A serine at the start of a helix is the most distinctive residue of this site on the target, an acyl carrier protein from the Bacteroidota/Chlorobiota group. Beside it lies a largely hydrophobic surface of leucine, methionine and valine side chains, edged by acidic residues. The binder is an antibody Fv. All structures and changes in binding described here come from computational prediction, and none has been measured in the laboratory.

The target sequence is: MIEKIKAYIASSISDLQPEEIDVHDDLLGSGIIDSLGMMKLVVFIEAELNVKIPDADMVVEHFMTLGSIMDYLSKREDVHLNQD

The starting design is: VH: EVQLVQSGAEVKKPGESLRISCKGSGYIFTDDWISWVRQMPGKGLEWMGRISPEDGETNYSPSFQGHVTLSADKSISTAYLQWSSLKASDTAIYYCARNNKRIGNGMDSWGQGTLVTVSS VL: DIQMTQSPSSLSASVGDRVTITCRASQSIGSIFNWYQQKPGKAPKLLIYAALFRMSGVPSRFSGRLSGTDFTLTISSLQPEDFATYYCQQQSGYLYTFGQGTKVEIK

Modelled complex:
Amino acid sequence: MIEKIKAYIASSISDLQPEEIDVHDDLLGSGIIDSLGMMKLVVFIEAELNVKIPDADMVVEHFMTLGSIMDYLSKREDVHLNQD
Amino acid sequence: EVQLVQSGAEVKKPGESLRISCKGSGYIFTDDWISWVRQMPGKGLEWMGRISPEDGETNYSPSFQGHVTLSADKSISTAYLQWSSLKASDTAIYYCARNNKRIGNGMDSWGQGTLVTVSS
Amino acid sequence: DIQMTQSPSSLSASVGDRVTITCRASQSIGSIFNWYQQKPGKAPKLLIYAALFRMSGVPSRFSGRLSGTDFTLTISSLQPEDFATYYCQQQSGYLYTFGQGTKVEIK
Repeated sequence: MIEKIKAYIASSISDLQPEEIDVHDDLLGSGIIDSLGMMKLVVFIEAELNVKIPDADMVVEHFMTLGSIMDYLSKREDVHLNQD
Repeated sequence: EVQLVQSGAEVKKPGESLRISCKGSGYIFTDDWISWVRQMPGKGLEWMGRISPEDGETNYSPSFQGHVTLSADKSISTAYLQWSSLKASDTAIYYCARNNKRIGNGMDSWGQGTLVTVSS
Repeated sequence: DIQMTQSPSSLSASVGDRVTITCRASQSIGSIFNWYQQKPGKAPKLLIYAALFRMSGVPSRFSGRLSGTDFTLTISSLQPEDFATYYCQQQSGYLYTFGQGTKVEIK
């Protein structure tokens, strides 16, 4: 899953290569993505996993880094993650 | 806990100089920029500029360029906003705020504000 | 110059109402959008980061959405403590621009 997210960011959101995106990088603070890019990423994740992220879960702690996103997704009862 | 404590209210006359301060605690002061925001009586928020306490680099809003000076003394975790010659139109509340790098430079901690009153 | 148009400038609503405040930016590419709450006599407080995400400790009745260059703050069920002025903000590069504010009054 994380490699799909990196590939999406590289192809559709930024001009970075997938390997230039560290799981611990602050996605917005580092300038990798902007607010529109983050919205696109959320939509991509929902479509890829066929889930809806509820408004209650739209909090900073879940979406600061790729690591945070993966931790959040791994704890959802309606999501089965494949670690590429 | 992160705190920004500003200097007290000021009553000044046009033409006088003034420097107000913002002291940060509860975080590594040099990690984050400090912004200054003006709020004129009954008006909204206006970003004035920001300063890096690490190296003294500044960025100013075009509206405030040349009208105020930002500085910092990292040895005492303090940022400053300064006027060389106050005008009556400078009457406002002035806030400092931390631009937190970890959340895209969002202003996540604010000082309590410093009221500056400039009147004849 | 990037300009922000915030609407409405004020509104009155009853406790329990759904309230929506909108900001329109001239562009959204390369920008981070935020929402702040300011209660009378107090400093502003960051509510919503990056148009989407609530800051720690912000009640879940507050939410943000982004569509093109429009971004909205919604309060799903207005509470008496939500009486405040709300400001949107656009960050583009090193420049920050606040909207003109929306005063929310409780009937």

Numbering is sequential along each chain. Antibody residues carry the prefix VH or VL, and residues without a prefix belong to the target. At the outset, the light chain dominates the modelled interface. The backbone of CDR-L1 hydrogen-bonds to Asp34 and to the serine, Ser35, while CDR-L2 covers Leu28, Met38, Met39 and the stretch from Asp55 to Phe63. CDR-H3 lies at the margin.

The first mutant combines VH G104T with VL G30N, and its predicted binding is much weaker than that of the starting design. Originally, VH Gly104 skims Leu28 and Gly29, and VL Gly30 forms a backbone hydrogen bond to Asp34. The mutant cannot be placed reliably on the target. Glycine fits tight spaces and unusual backbone turns, so either replacement could be disruptive.

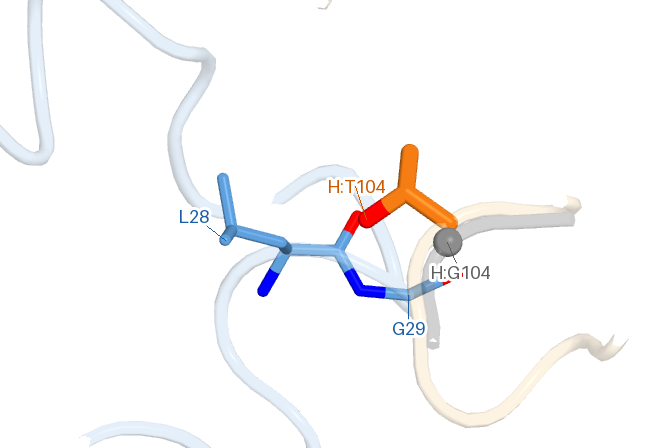
VH G104T beside Leu28 and Gly29, with the old side chain in gray, the new one in orange and target residues in blue. Each close-up shows one of several predicted models, with close polar atoms joined by dashes; the description keeps to bonds found in a majority of the models.

With VH G104K and VL G30V, predicted affinity again decreases sharply. No dependable arrangement emerges to replace the contacts of the two glycines. A different pair of side chains gives the same result, which suggests that at least one position needs to stay small, without showing which.

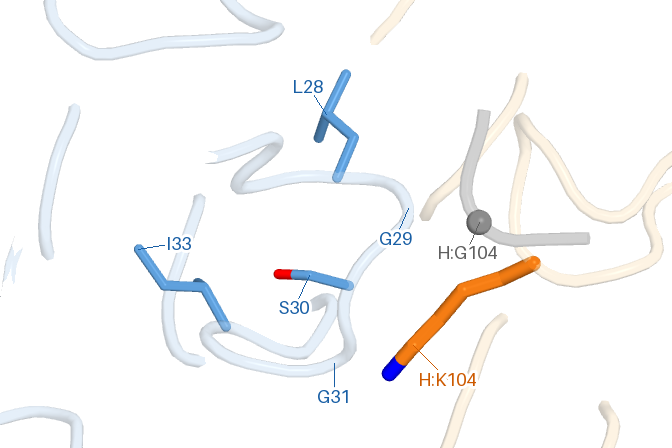
VH G104K near Leu28, Gly29, Ser30, Gly31 and Ile33.

Pairing VH R102K with VL S56P makes the modelled interaction stronger, and this mutant becomes the best design so far. VH Lys102, like the arginine, only brushes Asp26 and Met64, though it also approaches Gly29. VL Pro56 rests against Glu61, where the serine made a hydrogen bond. Nearby, VL Tyr49 gains a hydrogen bond to the Leu28 backbone, and VL Phe53 meets Leu28 as VL Ile32 and VL Ala50 leave it. The interface seems to settle differently, but neither mutation can be credited alone.

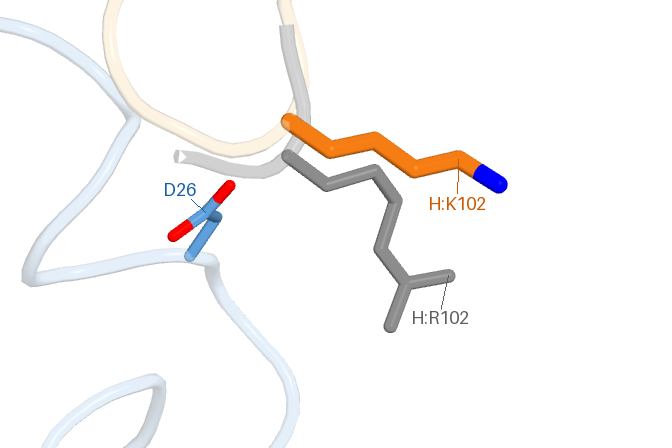
VH R102K next to Asp26.

Adding VL I32Y and VL F33L to this design greatly weakens predicted binding. Beforehand, VL Ile32 lies against Asp34, and VL Phe33 touches Ser35 and bonds to it through the backbone. The mutant has no trustworthy binding geometry. Altering neighbouring residues may disturb the way CDR-L1 presents its backbone to the serine.

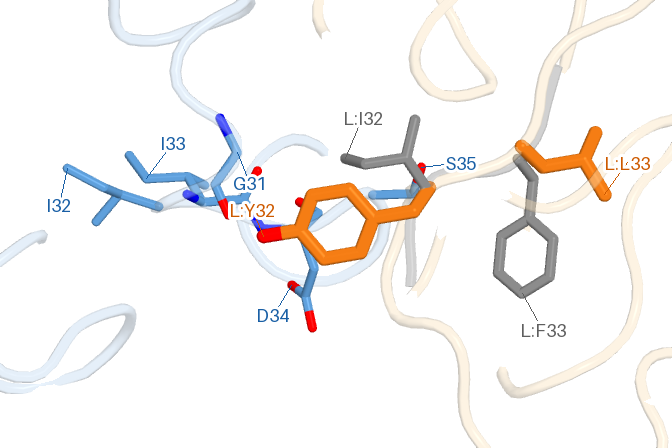
VL I32Y and VL F33L, laid onto the earlier design's pose, with the target stretch from Gly31 to Ser35.

For VL S31K together with VL Y49F, predicted affinity decreases. VL Lys31 keeps the backbone hydrogen bond to Ser35. VL Phe49, lacking the hydroxyl, loses the bond to the Leu28 backbone but still contacts Leu28 and now reaches Val60. Contacts between VL Phe53 and Leu28 and between VL Pro56 and Glu61 also disappear. The cost cannot be assigned to either mutation.

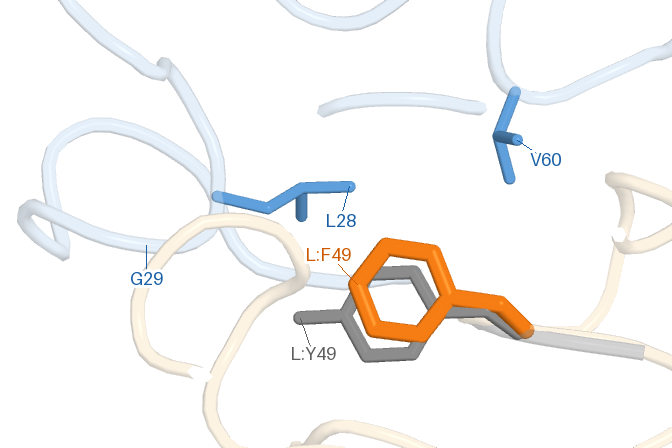
VL Y49F among Leu28, Gly29 and Val60.

VH G104L alone makes the modelled interaction far weaker. The glycine only grazes Gly29, yet with leucine the complex can no longer be predicted with confidence. Together with the threonine and lysine mutants, this suggests that CDR-H3 either has no room for a side chain here or depends on glycine's flexibility. It also leaves the role of VL Gly30 unresolved.

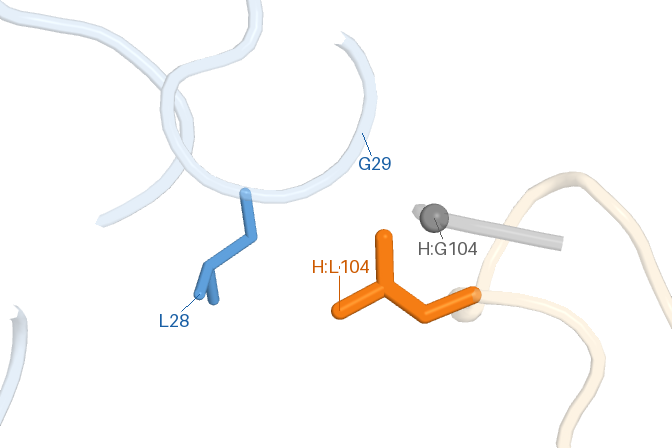
VH G104L facing Leu28 and Gly29.

Predicted binding is also much weaker with VL I32N. The isoleucine lies against Asp34, whereas the asparagine mutant finds no well-defined position on the target. Although a polar residue might seem a better neighbour for aspartate, the branched hydrophobic side chain is probably needed to support the loop.

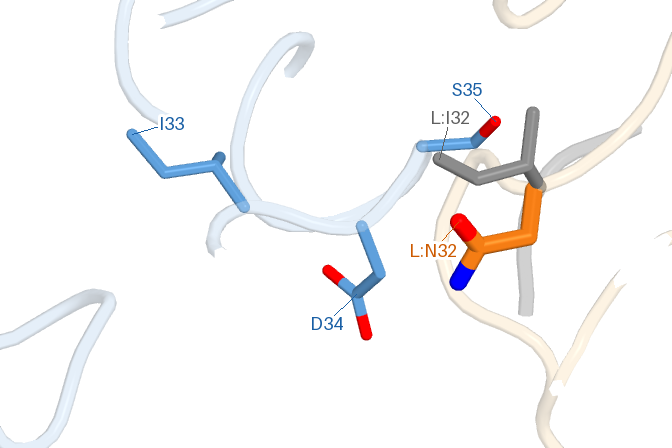
VL I32N, laid onto the earlier design's pose, near Ile33, Asp34 and Ser35.

The mutation VL P56I decreases predicted affinity. Isoleucine makes only glancing contact with Glu61, against which the proline sat closely, and the rearrangement that accompanied VH R102K and VL S56P is partly undone. A bulky, branched side chain seems poorly suited to this acidic edge.

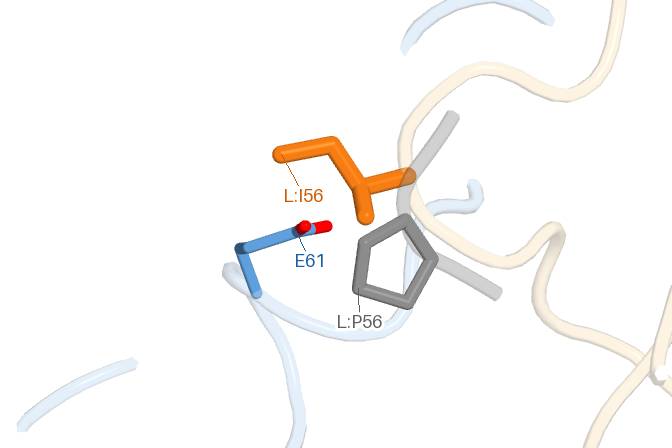
VL P56I beside Glu61.

With VL Y49L, predicted affinity increases greatly, and the mutant becomes the best design so far. The tyrosine at this framework position touched Leu28 and bonded to its backbone. Leucine gives up that bond but contacts Leu28, Val60 and Met64 together. VL Ile32 and VL Ala50 return to Leu28, and VL Phe53 shifts from Leu28 to Met64. A compact aliphatic side chain apparently fits this hydrophobic patch better than an aromatic ring, and the fit outweighs both the hydrogen bond and a lost salt bridge between VL Arg65 and Asp55.

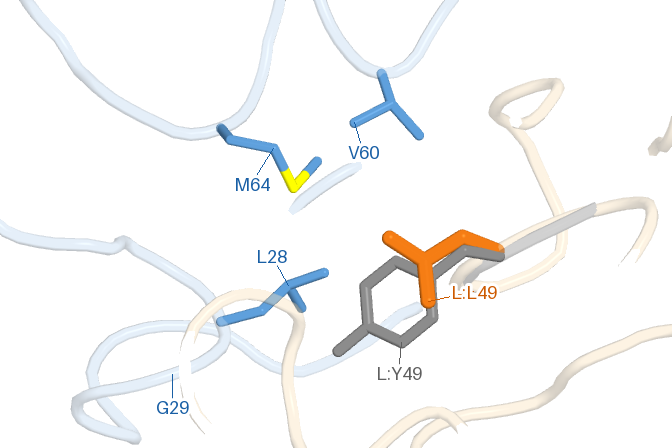
VL Y49L among Leu28, Gly29, Val60 and Met64.

On this new background, VL F33R leaves predicted binding essentially unchanged and is not retained. Arginine makes the same backbone hydrogen bond to Ser35 as phenylalanine. A bond made by the main chain can survive a large change of side chain, which probably explains the tolerance.

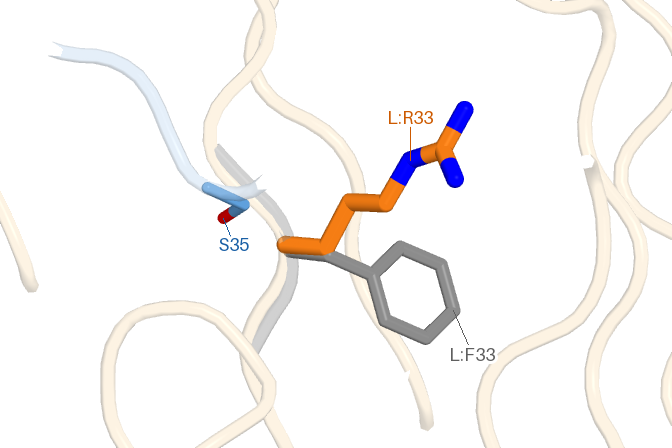
VL F33R next to Ser35.

The modelled interaction is likewise about the same with VL S28N, so the serine stays. It lightly touches Asp34, and the asparagine adds only a faint contact with Leu36. The position appears too peripheral for this small polar exchange to matter.

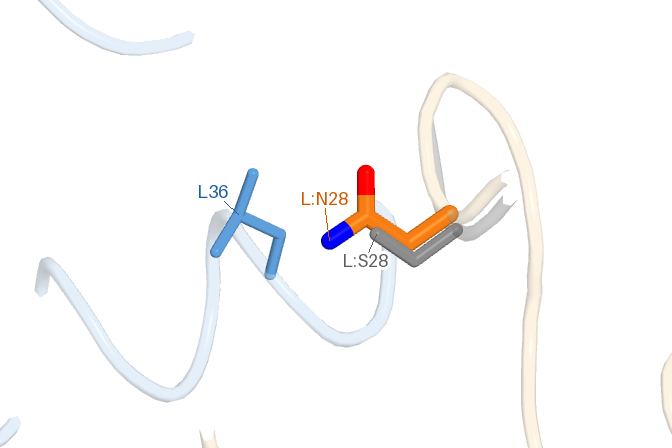
VL S28N near Leu36.

Introducing VL A50L makes predicted binding weaker. Leucine preserves the alanine's contact with Leu28 and its backbone bond to Ser35, and adds contacts with Ser35 and Met38. However, VL Leu49 and VL Phe53 both lose Met64, and VL Ile32 loses Leu28. The extra bulk seems to displace neighbours that already fit well.

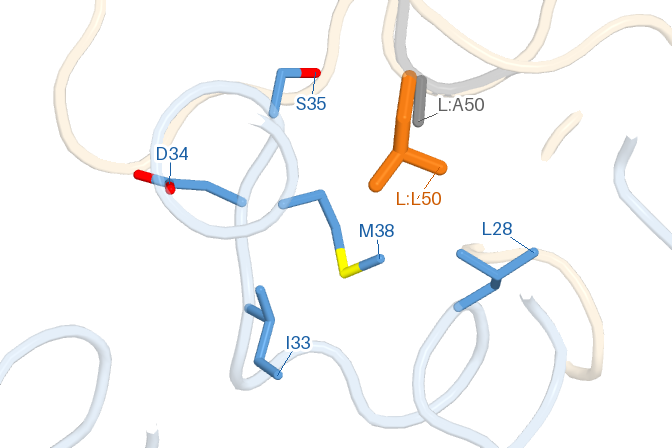
VL A50L surrounded by Leu28, Ile33, Asp34, Ser35 and Met38.

The modelled interaction gets stronger with VH I103Y, which is carried forward in the best design so far. Isoleucine scarcely reached Leu28 and Met64, whereas tyrosine lies against Val60 and Met64. More of CDR-H3 engages as well: VH Lys101 meets Gly29 and Ser30, and VH Asn105 hydrogen-bonds to the Gly29 backbone. The larger ring plausibly closes a gap over the hydrophobic patch and steadies the loop.

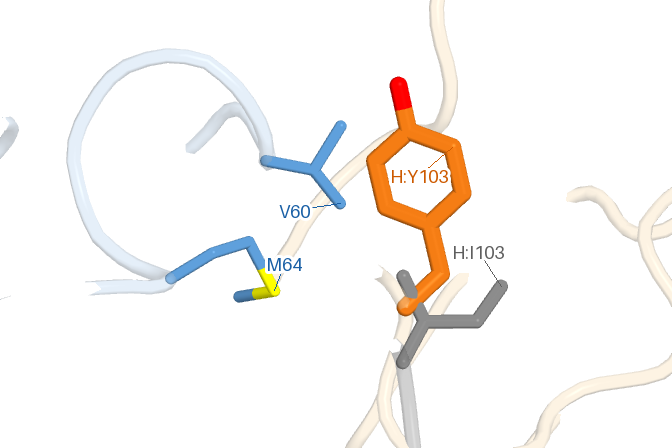
VH I103Y with Val60 and Met64.

When VL A50R is added, predicted affinity decreases steeply. Arginine still contacts Leu28, also touches Ser35, and forms hydrogen bonds to the backbones of Leu28 and Ile33, but the alanine's backbone bond to Ser35 is gone. VH Tyr103 loses Val60, and VH Lys101 leaves Gly29 and Ser30. As with leucine, crowding is a likely cause, perhaps compounded here by burial of a charge.

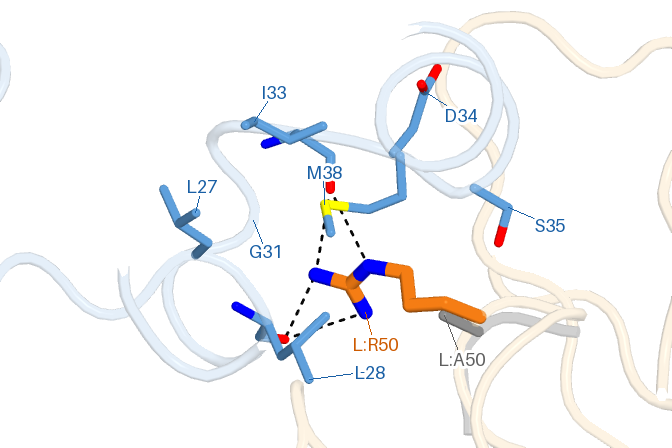
VL A50R amid Leu27, Leu28, Gly31, Ile33, Asp34, Ser35 and Met38.

The combination of VH Y103I and VL P56I weakens the modelled interaction. VH Ile103 gives up Val60 and Met64 for a marginal contact with Leu28, and VH Lys101 and VH Asn105 disengage. VL Ile56 just reaches Glu61, while the proline in this background rested on Val60. Isoleucine was the less favourable residue at each position in the single mutants, so both mutations probably contribute.

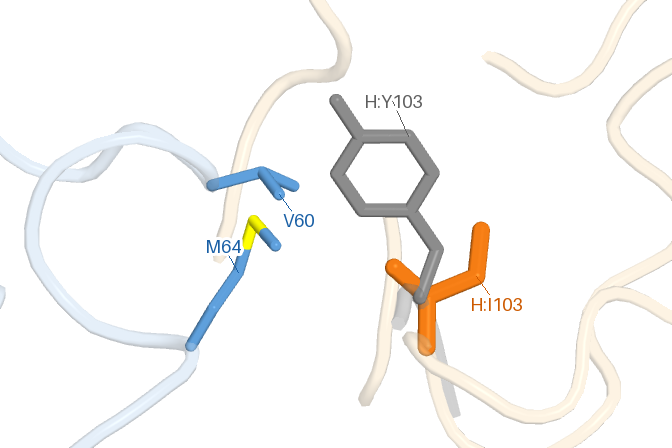
VH Y103I beside Val60 and Met64.

For VL I32Q, predicted binding is far weaker. The isoleucine now sits against Leu28, and with glutamine no reliable complex is obtained. Asparagine, glutamine and tyrosine (the last alongside VL F33L) all have this result, consistent with a need for aliphatic packing at this point in CDR-L1.

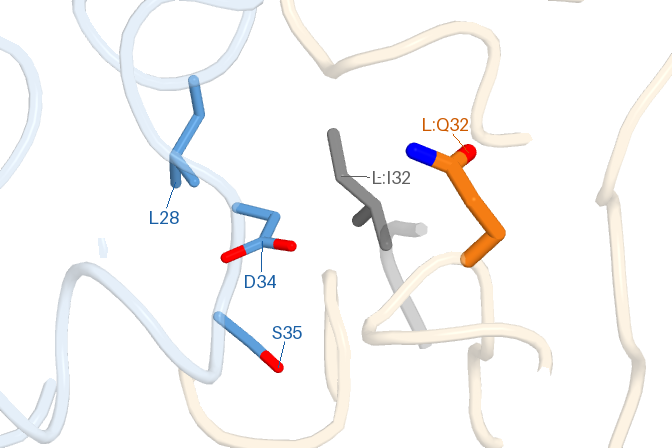
VL I32Q near Leu28, Asp34 and Ser35.

A mutant carrying VH K101Y and VL L52H has decreased predicted affinity. VH Tyr101 keeps the lysine's contacts with Gly29 and Ser30, adds Asp26 and bonds to the Ser30 backbone. VL His52 bonds to the Ser35 backbone and retains Met39, but loses the leucine's contact with Met38. VH Asn105 also loses its bond to Gly29. The new polar contacts apparently fail to compensate, although the two mutations cannot be separated.

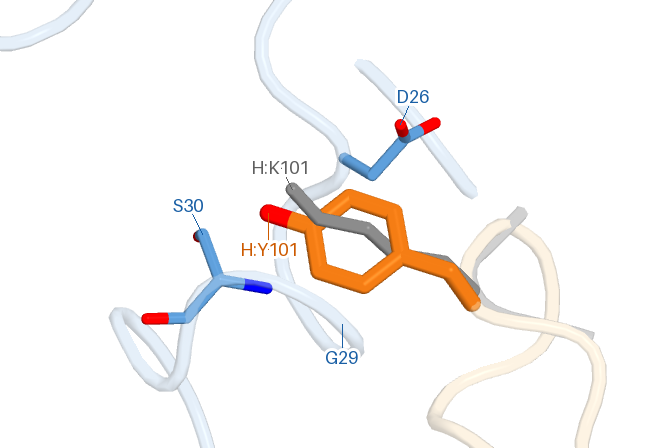
VH K101Y with Asp26, Gly29 and Ser30.

Reverting with VL P56S produces no appreciable change in predicted binding, and proline is kept. Serine exchanges the proline's contact with Val60 for a hydrogen bond to Glu61, seemingly an even trade. Proline is therefore dispensable in this background, and the earlier gain from pairing it with VH R102K cannot safely be attributed to it.

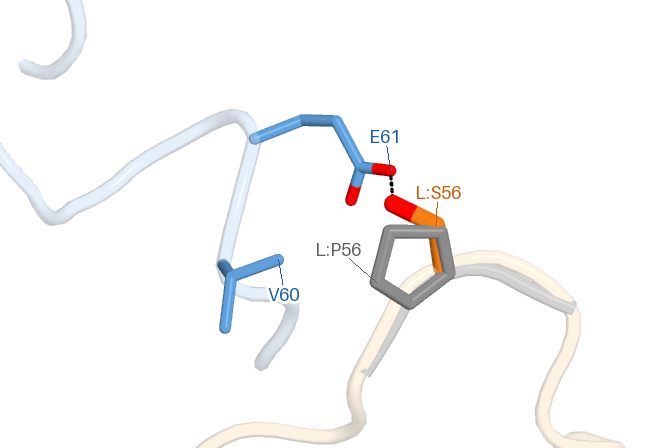
VL P56S next to Val60 and Glu61.

The best design overall carries VH R102K, VH I103Y, VL Y49L and VL S56P. Its modelled interface is confident, and its predicted binding is much stronger than that of the starting design.

Its sequence is: VH: EVQLVQSGAEVKKPGESLRISCKGSGYIFTDDWISWVRQMPGKGLEWMGRISPEDGETNYSPSFQGHVTLSADKSISTAYLQWSSLKASDTAIYYCARNNKKYGNGMDSWGQGTLVTVSS VL: DIQMTQSPSSLSASVGDRVTITCRASQSIGSIFNWYQQKPGKAPKLLILAALFRMPGVPSRFSGRLSGTDFTLTISSLQPEDFATYYCQQQSGYLYTFGQGTKVEIK

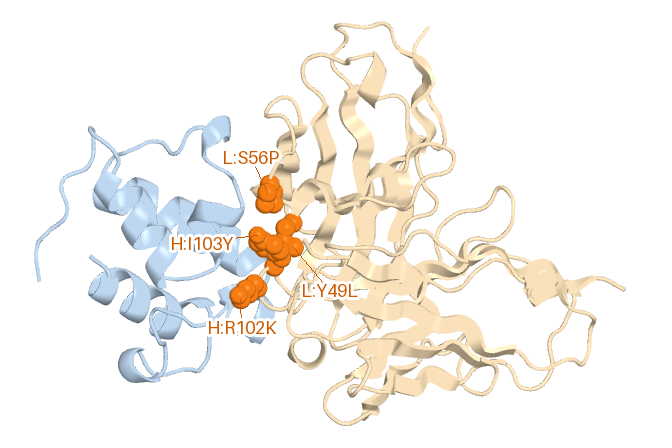
The whole final complex, with the target in pale blue, the binder in pale orange and side chains that differ from the start as orange spheres.

On this target, the predictions favor a binder that covers the hydrophobic patch of Leu28, Val60 and Met64 with closely fitted side chains. The preferred residues are aliphatic at VL Leu49 and VL Ile32, small at VL Ala50 and aromatic at VH Tyr103. VL Leu52 and VL Phe53 extend this cover over Met38, Met39 and Phe63, though neither is tested alone. Around the patch, hydrogen bonds largely involve the main chain: CDR-L1 and VL Ala50 hold Asp34 or Ser35, VL Arg54 follows the stretch from Asp55 to Val60, and VH Asn105 reaches Gly29.

The predictions leave some freedom at the edges, where VL position 28 accepts serine or asparagine, VL position 33 phenylalanine or arginine, and VL position 56 proline or serine. They disfavor replacing VH Gly104, putting a polar residue at VL position 32, enlarging VL Ala50 and placing isoleucine at VL position 56. Additional hydrogen bonds are not expected to help when they come at the expense of a close hydrophobic fit.